Designing a minibinder against the CRISPR protein Cmr5

A helical protein surface that mixes greasy, polar and acidic side chains poses a problem of matching: a binder must cover the nonpolar parts without stranding a charge or a hydrogen-bonding group against them. The target here, Cmr5, a CRISPR type III-B/RAMP module-associated protein from Nostocales, offered such a surface.

Target sequence, possibly a single domain of the protein: MFTRSELEIKTIKELHDLCLRYGIKPTGNKGYKTSWITSLMVFPRMALSQFETGKGLKPPTFAFMQALSNAIDEINAPTDEQAALIKITMEGKIMNYPDRYTQEKLLALHKAKMYLEMAIGLLSQ

Starting minibinder, 81 residues: SSEFMKIADMVDFTPEQRKEFEKVLKGLDRLFKKHAGSEKGRNQRKSTLKILTRGARNTSNKRGFINFAKRLLKELKEELN

Computed backbone of the complex, before any changes:
């Protein structure tokens, strides 16, 4: 996070460019450096306060977590043959058309399930 | 009770973290035993077990996961009690 000392050595132009980079507006009179420095120092805590009060991005509900877990269960687990095909596909072995269309779909579903499992891990905090 | 306690083995907790997490699991076990007579209580037990098992398998943040479990217990108490 920005410190007051590192911001105080900057020009108003440099502070304006920082605010523009992060999409932050100055607090109060634009002619004063303190207006820009204040905005750059406070936005992290303001963002966290908004998050904690359910403004913008917000923590998932228990119902959301249940629905997500049930959706992953519906995808199910691969058979032994499917797991083998997924592994050899990831190693670069491809089938001829038309079977290749289904091979690609199987791999895509496997990857999608992996991403959903990773999302559960991130959301369980 | 043994189903919930198995989840504690899935995460490489420090001894202190494990004790803290096990306290939450015991709280969940007590809550669901209290509500075992209702279909809602039994269904929520199954859902909670699934959520925590999947979270433990996928977590990279042990402290955050403990905090998640604490928040889940609090919300379930408010809903069931």
């Amino acid at each position: 996070m920005f410190t007051r000392s590192e911001l105080e050595i900057k020009t108003i132009k440099e502070l304006h460019d920082l605010c523009l980079r992060y999409g932050i507006k100055p607090t109060g009179n634009k002619g004063y450096k303190t207006s820009w420095i204040t905005s750059l120092m406070v936005f992290p805590r303001m963002a966290l306060s908004q998050f904690e009060t359910g403004k913008g991005l917000k923590p998932p509900t228990f119902a959301f977590m249940q629905a997500l877990s049930n959706a992953i269960d519906e995808i199910n687990a691969p058979t032994d043959e499917q797991a083998a095909l997924i592994k050899i596909t990831m190693e670069g072995k491809i089938m001829n058309y038309p079977d290749r269309y289904t091979q690609e779909k199987l791999l895509a579903l496997h990857k999608a399930k992996m991403y959903l499992e990773m999302a559960i891990g991130l959301l369980s905090q | 009770s043994s189903e919930f306690m198995k989840i504690a083995d899935m995460v490489d907790f420090t001894p202190e973290q494990r004790k803290e997490f096990e306290k939450v699991l015991k709280g969940l076990d007590r809550l669901f035993k209290k509500h075992a007579g209702s279909e809602k209580g039994r269904n929520q037990r199954k859902s909670t077990l699934k959520i925590l098992t999947r979270g433990a398998r996928n977590t990279s943040n042990k402290r955050g996961f403990i905090n998640f479990a604490k928040r889940l217990l609090k919300e379930l108490k408010e809903e069931l009690n």

On the target, the site included nonpolar F62, M65, I72 and I120, polar Q66 and S69, acidic D73 and E117, and the chain's last residues, S124 and Q125. The binder faced it with helices 3 and 4 and the loop between them. All structures and binding outcomes here came from computation, not from experiment. A script chose each mutation and applied it to the best design so far, called the template. Residues belong to the binder unless assigned to the target.

G55H placed an imidazole ring on helix 3, where glycine had only grazed target I120 and S124. Predicted affinity fell sharply. The variant could not be placed on the target with confidence, so no new contacts could be read. The helix probably lay too close to the target here to admit the ring.

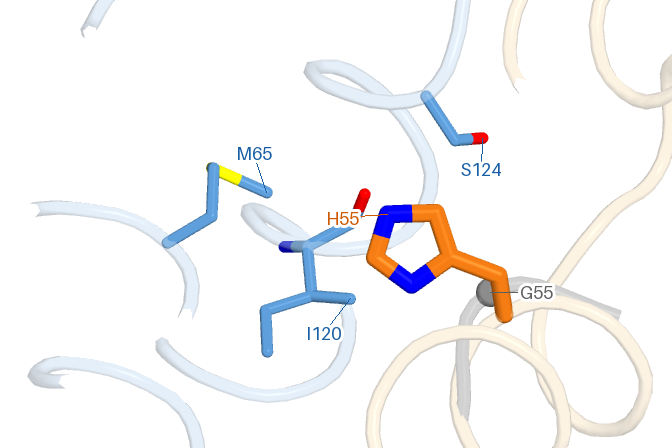
G55H near target M65, I120 and S124, with the old side chain in gray, the new one in orange and target residues in blue. Throughout, dashed lines are the polar contacts of just the one model drawn; the text goes by what most predictions agree on, which may be fewer bonds.

T59V exchanged a hydroxyl for a methyl group in the loop, at a threonine in marginal contact with target G121. Predicted binding was essentially unchanged, and the template was kept. Valine made no consistent contact, while neighboring S60 gained a hydrogen bond to the backbone of target G121. The threonine side chain appeared to contribute little.

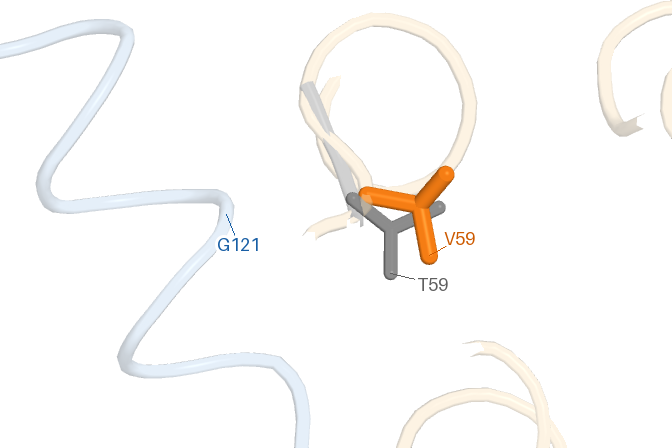
T59V beside target G121.

G64L added a branched nonpolar side chain to helix 4, where glycine had brushed target S124 and Q125. The variant was a poorer predicted binder. Leucine rested against target Q125, but the hydrogen bond from N61 to that residue disappeared. The extra bulk may have disturbed how the end of the target chain settled against the binder.

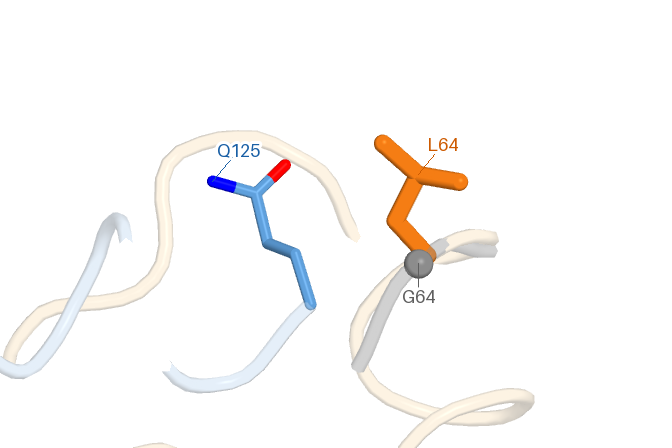
G64L beside target Q125.

R54K altered a well-connected residue of helix 3. Arginine had formed salt bridges with target D73 and E117, hydrogen-bonded to the side chain and backbone of target S69, and lain against target I72, E117 and I120. Predicted binding was improved, and this variant became the template. Lysine kept the D73 bridge and the side-chain bond to S69, and nestled among target S69, I72 and I120. It gave up the backbone bond and target E117, to which N58 also stopped hydrogen-bonding. Those losses do not explain a gain, though the slimmer lysine may have fitted the space more comfortably.

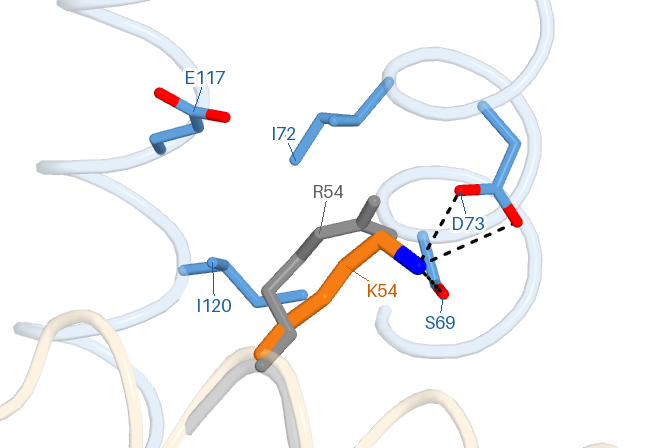
R54K among target S69, I72, D73, E117 and I120.

F68T put a small polar residue on helix 4 in place of a ring that had leaned on target M65, S124 and Q125. The predicted effect was strongly negative. Threonine hydrogen-bonded to the backbone of target S124 and Q125 and still touched S124, but no longer reached target M65. N61 traded its hydrogen bond to target Q125 for simple contact, and L76 met target F62. The new polar bonds apparently could not replace the broad face of the ring.

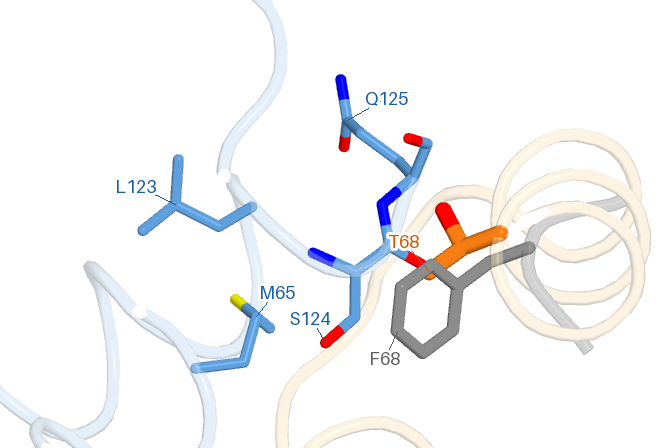
F68T with target M65, L123, S124 and Q125.

L72A trimmed a helix 4 leucine that had touched target F62. Predicted affinity held about level, so the template stayed. Alanine still reached target F62, and T48 joined it there. I51 shifted from target Q66 toward target S69 and I120, while K54 lost touch with the latter. Small adjustments seemed able to absorb the missing bulk.

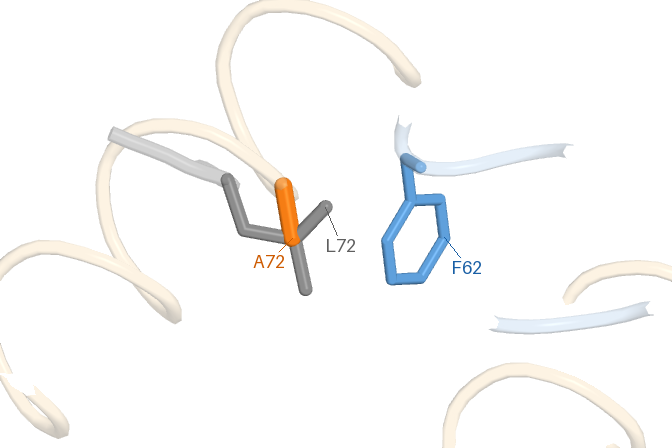
L72A beside target F62.

F68H substituted a smaller, more polar ring for the phenyl group lying against target M65, S124 and Q125. The predicted effect was neutral, and phenylalanine was retained. Histidine stayed against target S124 and Q125 but lost target M65. That contact was evidently dispensable, which suggested that a flat ring against the end of the target chain mattered more.

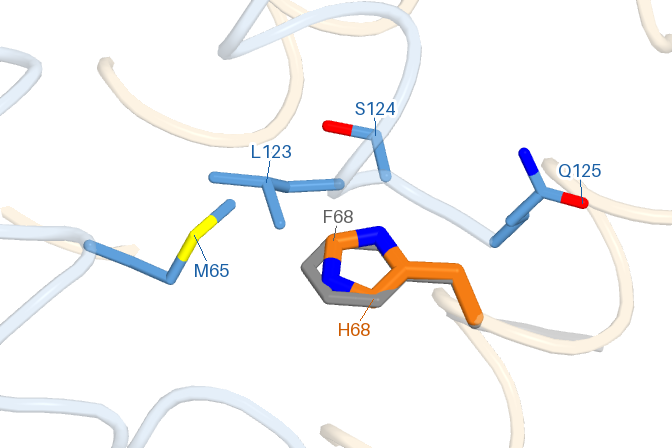
F68H with target M65, L123, S124 and Q125.

G55D introduced a carboxylate at the glycine that, in this template, just skimmed target S124. The mutation was predicted to destabilize the complex severely. As with histidine, no reliable binding arrangement emerged. Two chemically different side chains had now fared alike, pointing to a lack of room more than to charge.

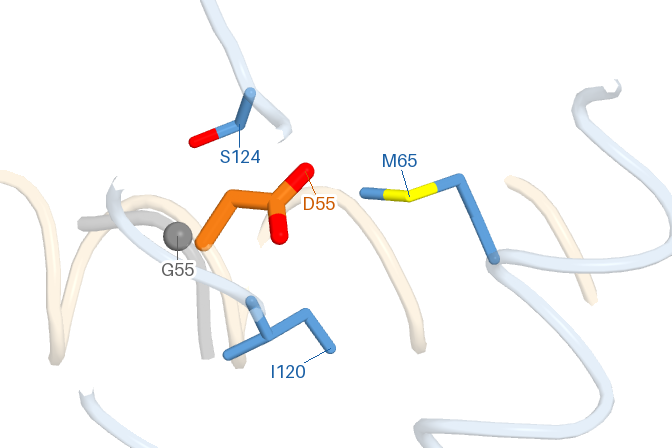
G55D near target M65, I120 and S124.

K54F replaced the lysine that bridged to target D73, hydrogen-bonded to target S69 and touched target I72 and I120. This was a much poorer predicted binder. Phenylalanine contacted all of those residues but could form neither polar bond. K50 picked up contact with target S69 and a hydrogen bond to target N70, and F68 reached target F62. The likely cost was covering an acidic group with a ring that offered it no countercharge.

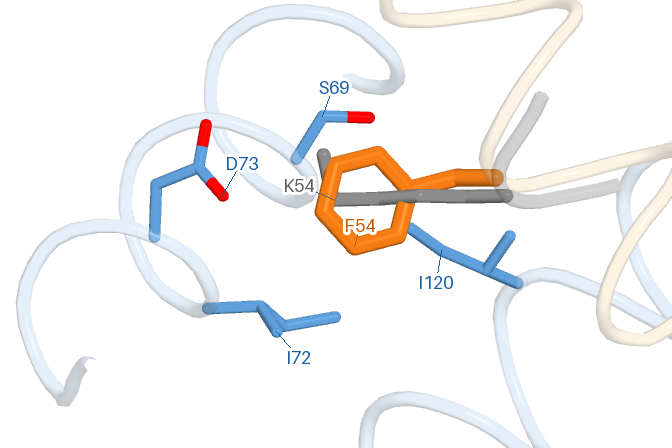
K54F among target S69, I72, D73 and I120.

F68M tried a flexible, sulfur-containing chain where the ring had met target M65, S124 and Q125. Predicted binding was reduced. Methionine kept target S124 and Q125 and lost target M65, just as histidine had, so the contacts alone did not explain the difference. A rigid, flat side chain may have supported the target's terminus better.

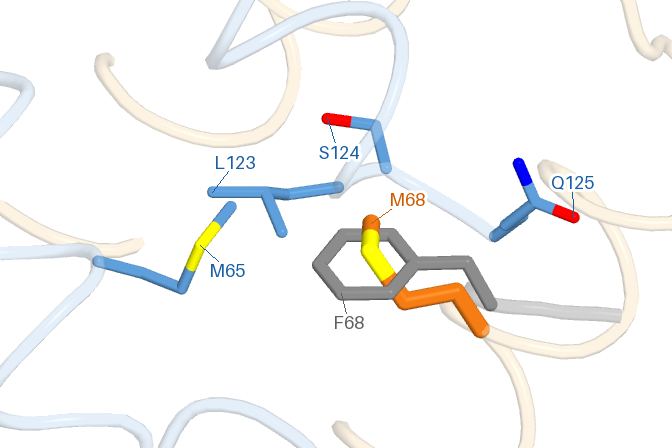
F68M with target M65, L123, S124 and Q125.

N61A removed the loop amide that hydrogen-bonded to target Q125. There was no appreciable change in predicted affinity, and the mutation was not adopted. Alanine made simple contact with target Q125, and L76 touched target F62. The hydrogen bond seemed to be worth little, as is common where water can compete. Its loss alone was therefore unlikely to account for the G64L result.

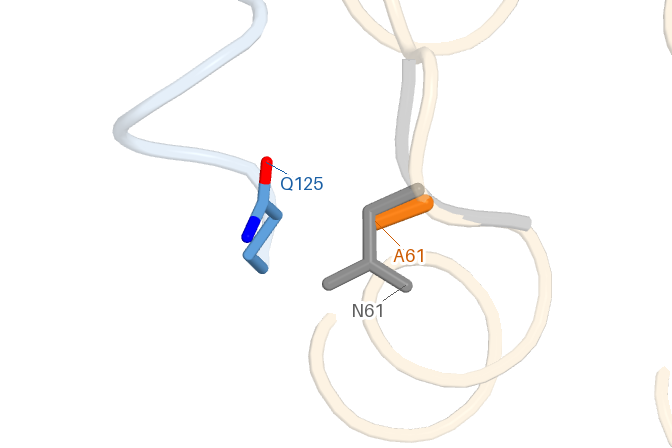
N61A beside target Q125.

K54D reversed the charge of the residue that paired with target D73 and contacted target S69, I72 and I120. Predicted affinity dropped steeply. Aspartate still hydrogen-bonded to target S69 and touched target I120, but it lost target I72 and brought a negative charge close to target D73. Around target F62, I51 withdrew while F68 and E75 moved in. Repulsion in place of a salt bridge was the probable cause, consistent with phenylalanine in indicating a need for positive charge.

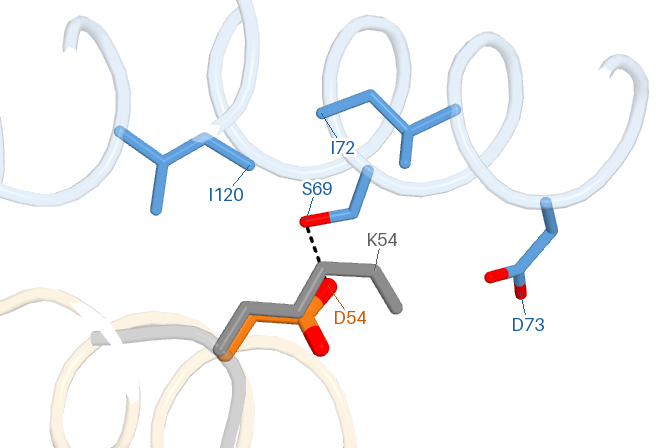
K54D among target S69, I72, D73 and I120.

F68L offered a branched aliphatic group instead of the ring against target M65, S124 and Q125. Predicted binding was greatly reduced. Leucine touched target S124 and Q125 but not M65, and T59 gained a hydrogen bond to the backbone of target S124. Since greasy leucine fared far worse than polar histidine, shape appeared to count for more than hydrophobicity here.

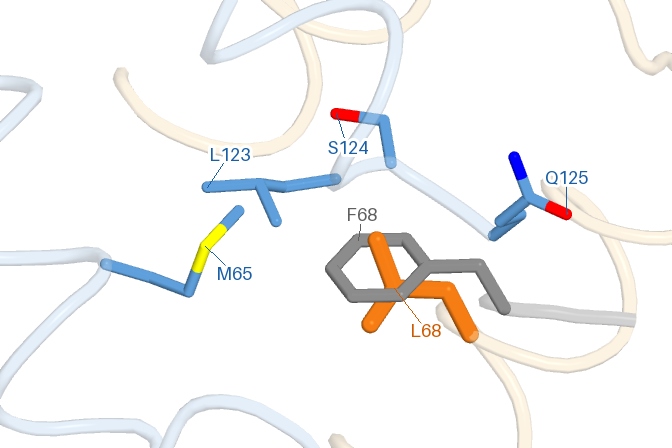
F68L with target M65, L123, S124 and Q125.

I51Q put an amide on helix 3 where isoleucine had fitted against target F62, M65 and Q66. The variant was predicted to destabilize the complex substantially. Of those partners, glutamine kept only target F62. It probably both left the patch poorly filled and drew a polar group into nonpolar surroundings with no hydrogen bond in return.

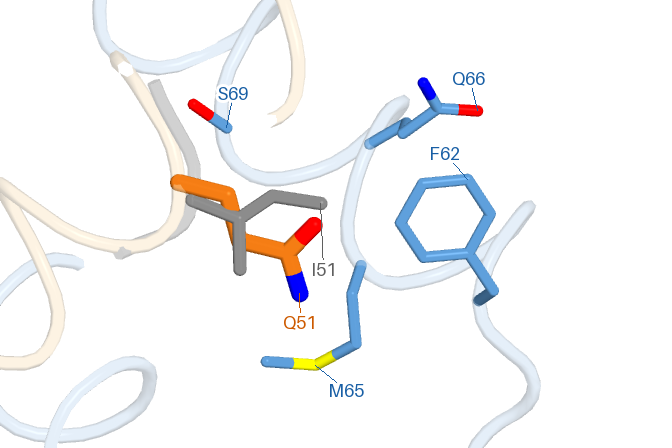
I51Q with target F62, M65, Q66 and S69.

F68W enlarged the ring that sat against target M65, S124 and Q125. The variant was about as good a predicted binder as the template, which remained in place. Tryptophan kept those contacts and extended to target F62, as did E75, but I51 lost target F62 and Q66. Gains and losses may have cancelled. Of the replacements tried at position 68, only the aromatic ones had matched phenylalanine.

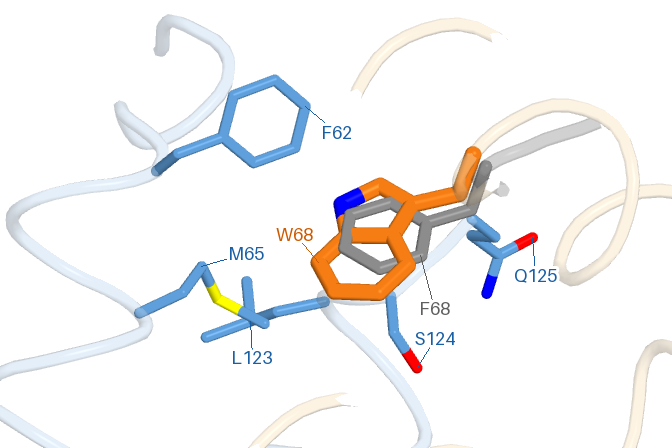
F68W with target F62, M65, L123, S124 and Q125.

N58R placed a long, basic side chain on helix 3 where asparagine had touched target E117. Predicted binding was effectively unchanged, and asparagine stayed. Arginine formed a salt bridge with target E117 and lay against both it and target M118. The bridge may only have repaid the cost of desolvating and ordering the side chain. Together with R54K, this suggested that pairing with target E117 was optional.

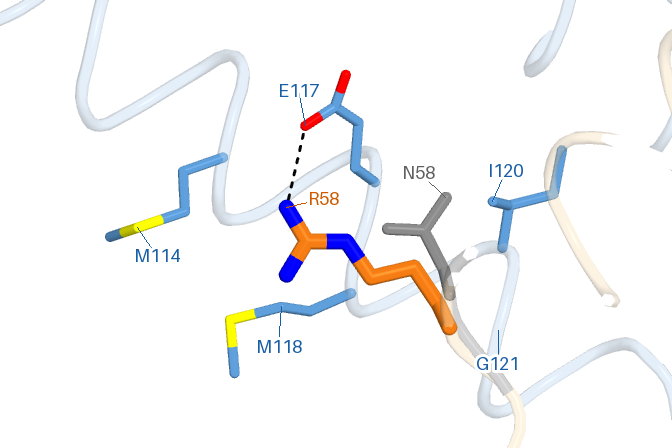
N58R near target M114, E117, M118, I120 and G121.

L72V shortened the leucine next to target F62 to a beta-branched residue. The predicted effect was negligible, leaving the template as it was. Valine maintained the contact, and L76 also reached target F62. As with alanine, the size of this nonpolar side chain seemed to matter little.

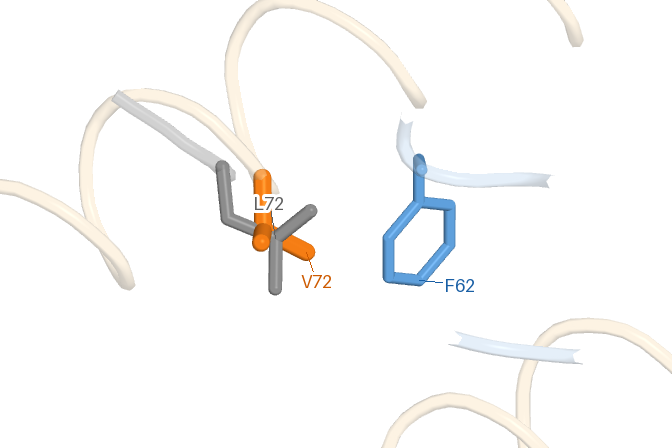
L72V beside target F62.

K50V removed the other helix 3 lysine that formed a salt bridge with target D73. Predicted affinity fell. Valine made only faint contact with target S69 and D73, and K54 lost its hydrogen bond to target S69 and its contact with target I120. At target F62, F68 and E75 replaced I51. K50 probably supplied attraction of its own and also helped to seat the helix.

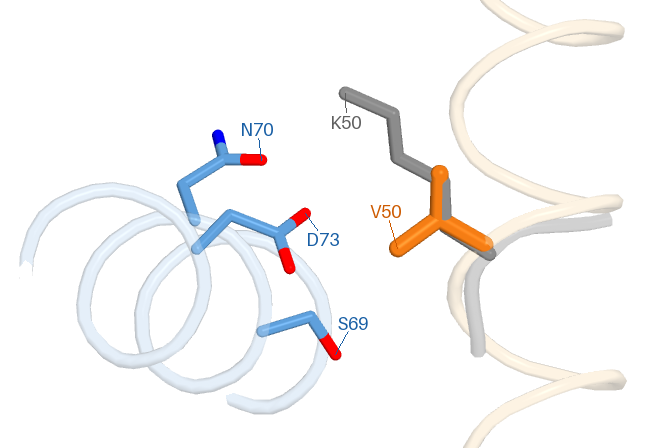
K50V with target S69, N70 and D73.

Q44F introduced an aromatic ring on helix 3 where glutamine had rested against target F62. The predicted effect was positive, and the variant became the template. Phenylalanine touched the same target residue, and L76 came into contact with it too. A nonpolar ring was likely a better partner than an amide for the target's phenyl group, helping to enclose it alongside I51, L72 and L76.

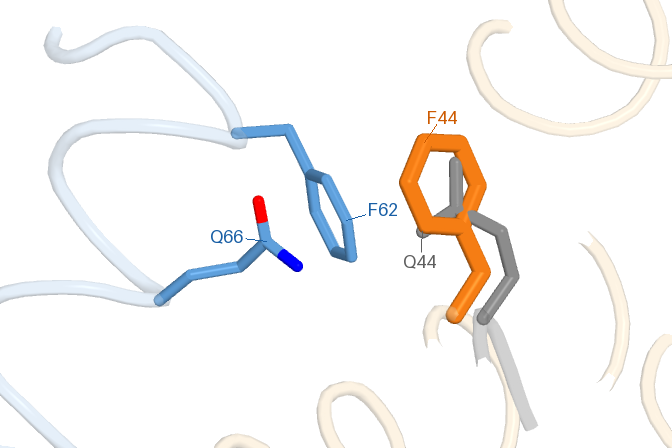
Q44F with target F62 and Q66.

The best design overall was this last template, R54K/Q44F. It was a far better predicted binder than the starting design, and its interface was modelled with confidence.

Final sequence: SSEFMKIADMVDFTPEQRKEFEKVLKGLDRLFKKHAGSEKGRNFRKSTLKILTKGARNTSNKRGFINFAKRLLKELKEELN

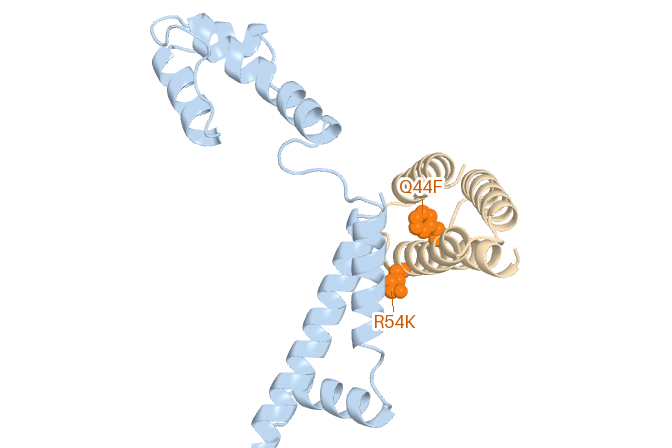
The whole final complex, with the target in pale blue, the binder in pale orange and the side chains that differ from the start as orange spheres.

Against this target, the predictions favored a nonpolar cluster around target F62 and M65, with isoleucine at binder position 51 and phenylalanine at 44, while position 72 accepted smaller nonpolar residues. They favored positive charge at positions 50 and 54 facing target D73, with lysine preferred to arginine at 54. Position 68 called for an aromatic ring against target S124 and Q125, whether phenylalanine, histidine or tryptophan. N43 and S47 hydrogen-bonded to target Q66 in the final model, but their importance went untested. Positions 58, 59 and 61 tolerated the changes tried, and a new salt bridge to target E117 brought no predicted benefit. The predictions argued against adding bulk at G55 or G64, putting a polar amide at 51, using a nonaromatic residue at 68, and removing or reversing the positive charge beside target D73.